Sequence edits to a minibinder against a Sphingomonas IclR-type protein

A phenylalanine on a loop marks the edge of an otherwise helical site on the target, the HTH iclR-type domain-containing protein from Sphingomonas. The binder was an 86-residue miniprotein with three helices. All structures were computed, and the effect of each edit was inferred from those predictions rather than measured.

Target sequence: MIRIQAQHQAGGESRLAGIQMAILTLRCMEHYREVAGDHDSALVLLAVVAISAEKFTRSELSEELRSLETPFPRDQLGSCNVSSIAVATGFNRETARRYVNRLIERDVLQRGPDGTIQFTPGYLQSGQIADLLQAQLDTLGRSVSEFLRIGAMTIVED

Starting binder sequence: NNNLSPFLKLALFFFQLLVDAYEDFVKNGASLETLEAYKRQLEEFYEEIKKAKEASDEKEEYSKLIKQIEELNELIEKLIAEKKKQ

In the starting model, Phe7, Phe14 and Leu18 of binder helix 1 lay along a largely hydrophobic strip of the target running from Ile19 to Met29. Helix 2 ran alongside, with Tyr38, Gln41 and Phe45 against the same strip. Binder Asp24, Arg40 and Glu48 formed salt bridges with target Arg15, Glu146 and Arg27, respectively.

Trial 1. F15Y with K85A probably improved binding, according to the prediction. The first edit added a hydroxyl to a ring in helix 1, and the second removed a positive charge near the end of helix 3. Neither position touched the target steadily before or after, so the contacts did not explain the gain. Both edits were carried forward into the best design so far.

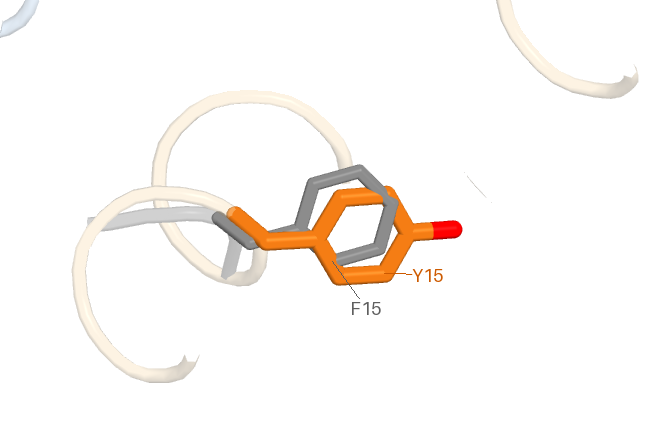
F15Y, with no target residue near enough to draw; close-ups show the old side chain in gray, the new in orange and target residues in blue. Here and below, any dashes link polar atoms that lie close in one sampled model; some don't hold up in repeat predictions, and the text doesn't count them.

Trial 2. After Q41H, the modelled interface was plausibly far less stable. Binder Gln41, in helix 2, had hydrogen-bonded to target Gln20 and the backbone of Leu16 while resting against Leu16, Ile19 and Ile23. With histidine, the binder could not be placed reliably. A shorter, rigid ring presumably could not match the reach and bonding geometry of the flexible amide. The edit was discarded.

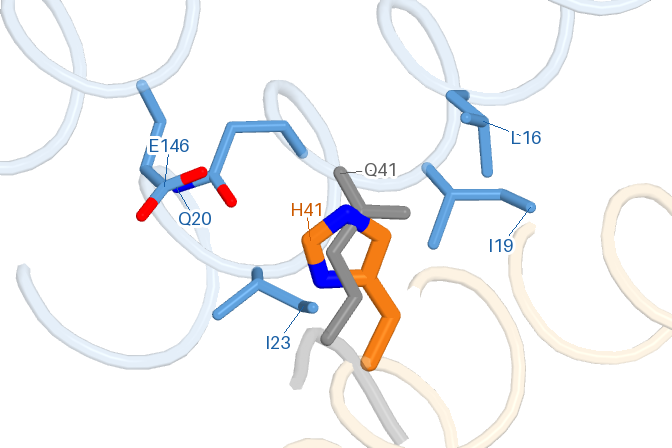
Q41H with target Leu16, Ile19, Gln20, Ile23 and Glu146.

Trial 3. For A21E with T34N, the takeaway was that predicted binding deteriorated sharply. Binder Ala21 had sat against target Arg15, and binder Thr34 against Leu16; the variant had no dependable placement. Glutamate might have been expected to pair with the arginine, but may have been too large for the space, while asparagine lacked threonine's methyl group for meeting a leucine. Either could have been responsible, and neither was kept.

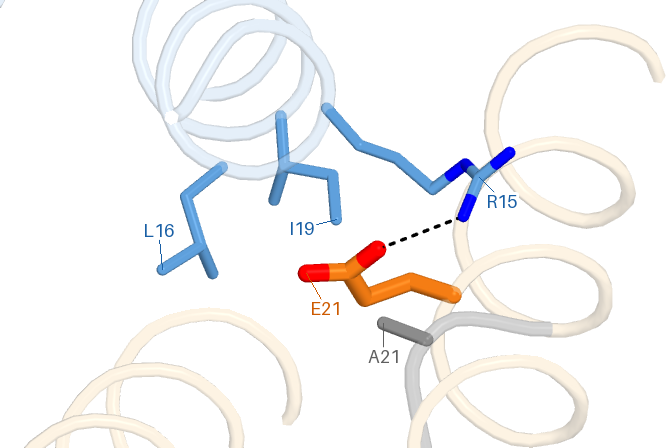
A21E with target Arg15, Leu16 and Ile19.

Trial 4. L10I with L18N amounted to a large downgrade in predicted binding and was rejected. Binder position 10 exchanged glancing contacts with target Thr25 and Leu26 for an equally faint one with Met29. Asn18 still met target Ile19, and binder Gln41 gained packing against Gln20. Setting a polar amide against isoleucine in place of a hydrocarbon was a plausible cost, although L10I may have contributed.

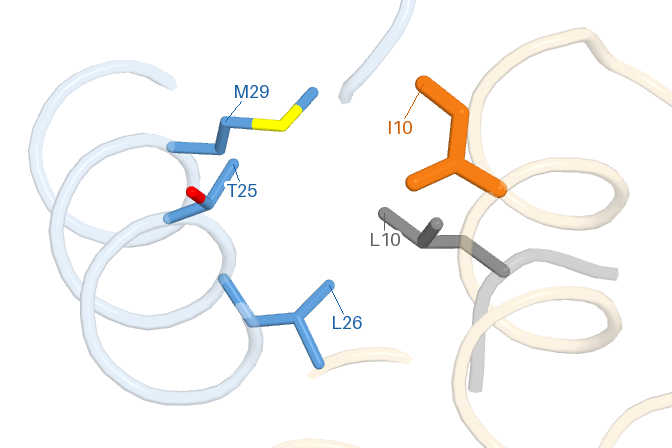
L10I with target Thr25, Leu26 and Met29.

Trial 5. D20S with E44D probably made no difference to predicted binding. Binder Asp20 had only grazed target Arg15, whereas serine hydrogen-bonded to it. Asp44, though shorter than glutamate, preserved the packing against target Ile23 and Arg27 and the salt bridge to Arg27. The new hydrogen bond came with no net gain, and the best design so far was unchanged.

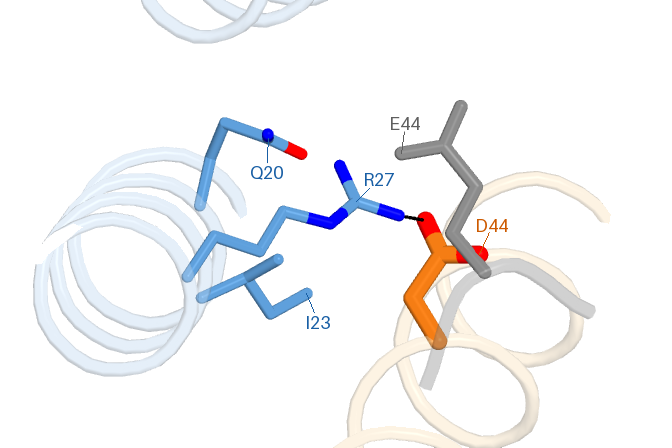
E44D with target Gln20, Ile23 and Arg27.

Trial 6. Following L18Y and D20N, the computed interface was plausibly much less stable. Binder Leu18 had lain against target Ile19 and Asp20 had brushed Arg15, but the variant's position on the target was uncertain. Tyrosine may have forced a hydroxyl into nonpolar surroundings, and asparagine removed a negative charge near the arginine. The pair was dropped without the two effects being separated.

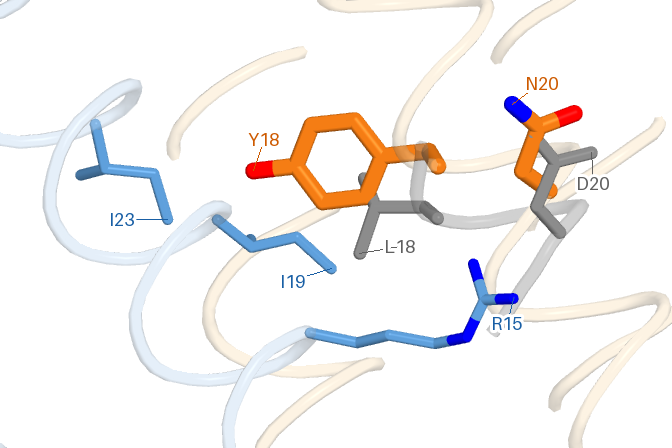
L18Y and D20N with target Arg15, Ile19 and Ile23.

Trial 7. The upshot of D20L with E48L was weaker predicted binding. Binder Leu20, like the aspartate before it, scarcely reached target Arg15. Leu48 packed against target Leu26 and Arg27 but could not keep glutamate's salt bridge to Arg27. Elsewhere, binder Lys51 gained a salt bridge to target Glu34, and binder Phe14 lost contact with Thr25. The new contacts apparently did not repay the losses, and neither edit was retained.

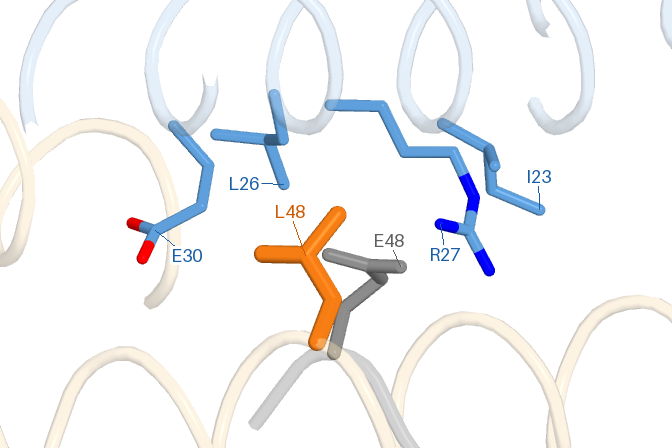
E48L with target Ile23, Leu26, Arg27 and Glu30.

Trial 8. L18K with F25S proved a severe downgrade to modelled binding and was set aside. Binder Leu18 had covered target Ile19, and binder Phe25 had lain over Gly12; afterwards, no trustworthy arrangement of the complex emerged. Placing a charge against isoleucine and stripping away an aromatic ring could each have undermined the hydrophobic packing of helix 1.

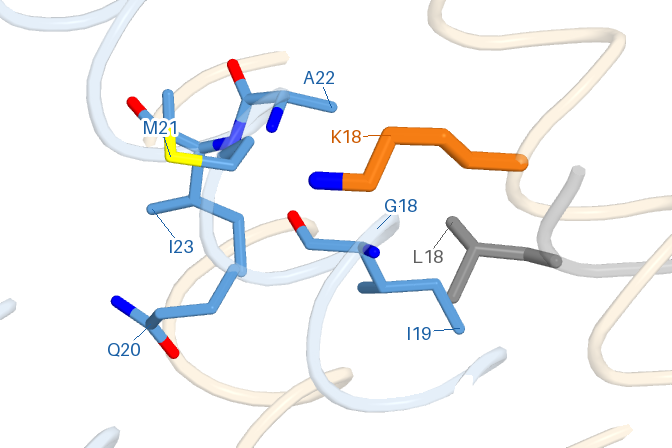
L18K, with the variant laid onto the earlier design's pose, beside target Gly18, Ile19, Ala22 and Ile23.

Trial 9. T34L with K51R probably impaired binding heavily, as modelled. Binder Leu34 touched target Gly12 and Glu13 as well as threonine's partner, Leu16, while Arg51 rested against target Glu30 just as lysine had. The contacts offered no clear reason for the loss, and showed that touching more of the target need not help. Both edits were discarded.

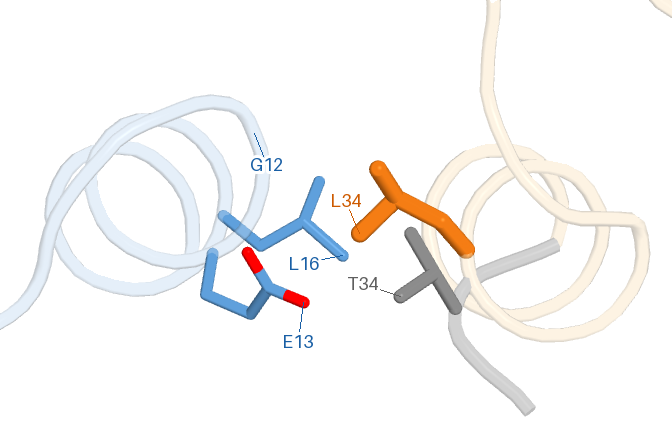
T34L with target Gly12, Glu13 and Leu16.

Trial 10. With F7M and F25W, the predicted interface was plausibly as stable as before. Binder Met7, hydrophobic and flexible, kept phenylalanine's contacts with target Leu26, Met29 and His39. The larger ring at binder position 25 shifted from target Gly12 to Arg15 and Leu16, and binder Ala37 replaced Tyr38 against Leu16. Both positions seemed to accept another bulky, largely nonpolar residue, but the edits were not adopted.

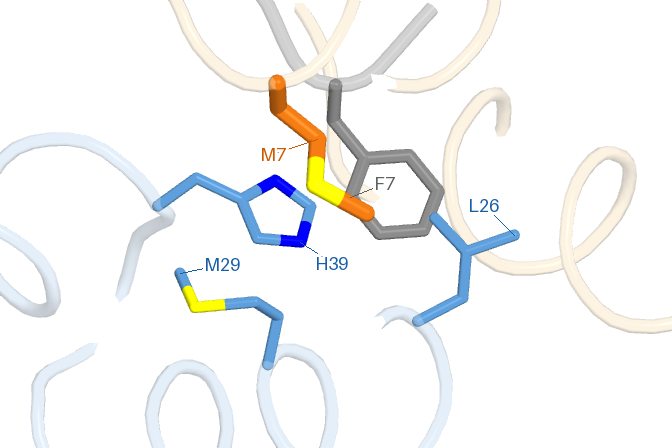
F7M with target Leu26, Met29 and His39.

Trial 11. For Q41Y with E44Y, the result was a steep fall in predicted binding. The edits removed the binder amide that bonded to target Leu16 and Gln20, and the carboxylate that paired with Arg27. The variant found no reliable position and was rejected. As in trial 2, a ring at position 41 probably fitted poorly, although Tyr44 could have added to the damage.

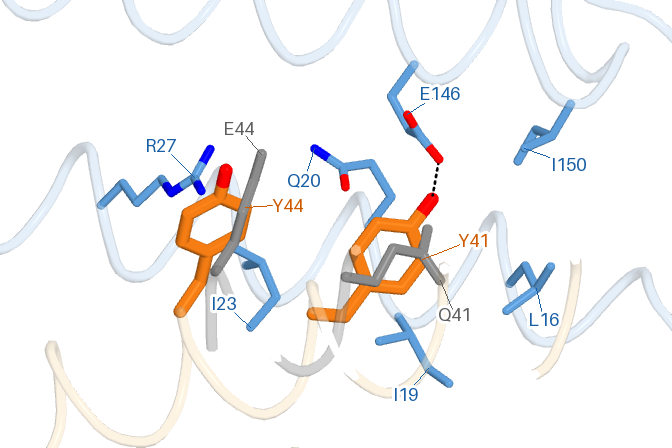
Q41Y and E44Y with target Leu16, Ile19, Gln20, Ile23 and Arg27.

Trial 12. S63A was a neutral edit for predicted binding. Neither serine nor alanine at this position in binder helix 3 made lasting contact with the target, so the hydroxyl presumably had no interface role to lose. The edit was not carried forward.

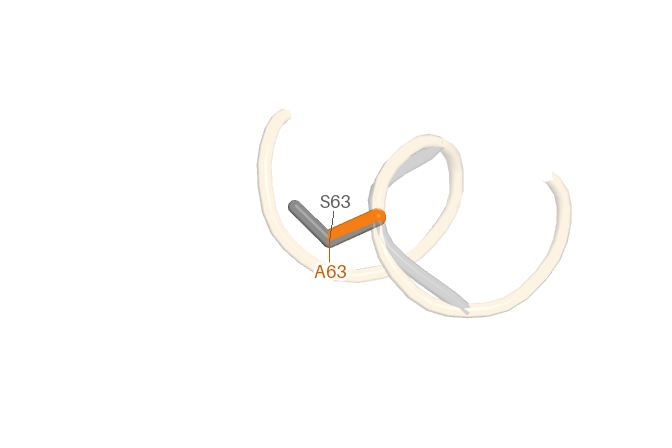
S63A, with the old binder laid onto the new pose and no target residue near enough to draw.

Trial 13. T34I probably left modelled binding unchanged and was not kept. Binder Ile34 retained the contact with target Leu16 and added Gly12, while binder Ala37 took over from Tyr38 against Leu16. The threonine hydroxyl thus appeared dispensable. Isoleucine shares threonine's branching at the beta carbon, which asparagine and leucine lack, so shape may matter here, although those two were only tried alongside other edits.

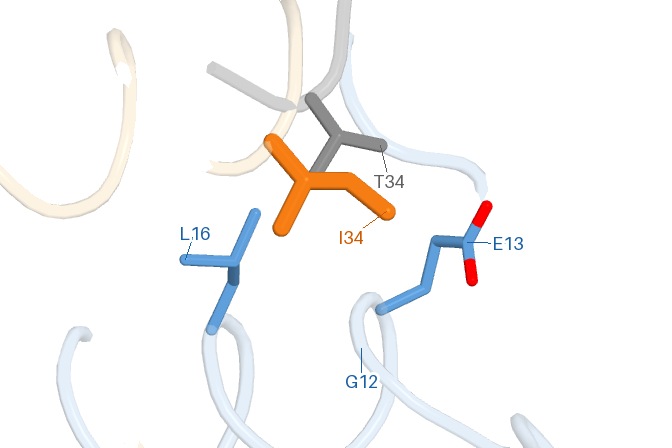
T34I with target Gly12, Glu13 and Leu16.

Trial 14. After A11V, the computed interface was plausibly more stable. Binder Ala11, in helix 1, had made no steady contact, whereas valine just reached target Leu26, already bordered by binder Phe7, Phe14 and Phe45. The added methyl groups may have tightened this hydrophobic cluster, though so light a contact was only a tentative explanation. The edit joined the best design so far.

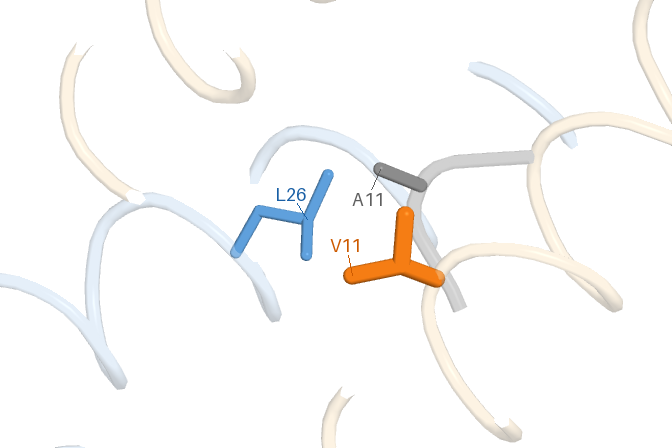
A11V with target Leu26.

Trial 15. The takeaway for P6K with L18F was that predicted binding held steady. Binder Lys6 kept proline's contact with the target's loop residue Phe91 and also reached Leu43 and Gly90. Phe18 lay against target Ile19 as leucine had, suggesting that size alone did not explain the result with tyrosine in trial 6. Binder Leu10 gained packing against target Met29 and Thr34 a hydrogen bond to Glu13, while Gln41 lost its packing against Leu16. Neither edit was adopted.

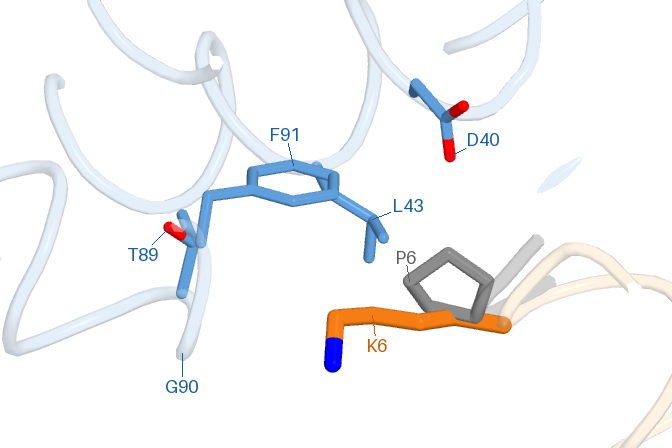
P6K with target Asp40, Leu43, Thr89, Gly90 and Phe91.

The best design overall was that of trial 14, carrying A11V, F15Y and K85A. Its interface was modelled with confidence, and its predicted binding was far better than that of the starting design.

Final binder sequence: NNNLSPFLKLVLFFYQLLVDAYEDFVKNGASLETLEAYKRQLEEFYEEIKKAKEASDEKEEYSKLIKQIEELNELIEKLIAEKKAQ

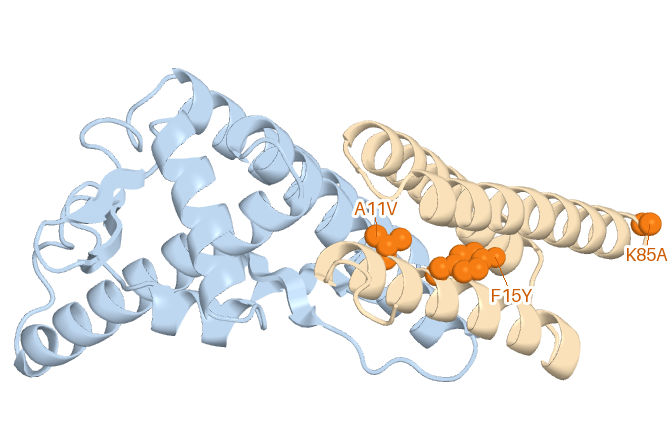
The final complex, with the target in pale blue, the binder in pale orange and side chains that differ from the start as orange spheres.

For this target, the predictions favored a hydrophobic face over Ile19, Ala22, Leu26 and Met29, supplied by phenylalanine or methionine at binder position 7, valine at 11, leucine or phenylalanine at 18, and the unvaried Phe14 and Phe45. They favored glutamine at binder position 41, bonding to target Leu16 and Gln20, and acidic residues at 44 and 48, facing Arg27. Near target Gly12, Arg15 and Leu16, the better designs had alanine at binder position 21, an aromatic ring at 25 and threonine or isoleucine at 34, with Asp24 paired to Arg15. The predictions argued against rings at position 41 and, less directly because the edits came in pairs, against polar or charged groups at 18 and the loss of acids facing Arg27. Additional contacts at the rim of the site were not enough in themselves to improve predicted binding.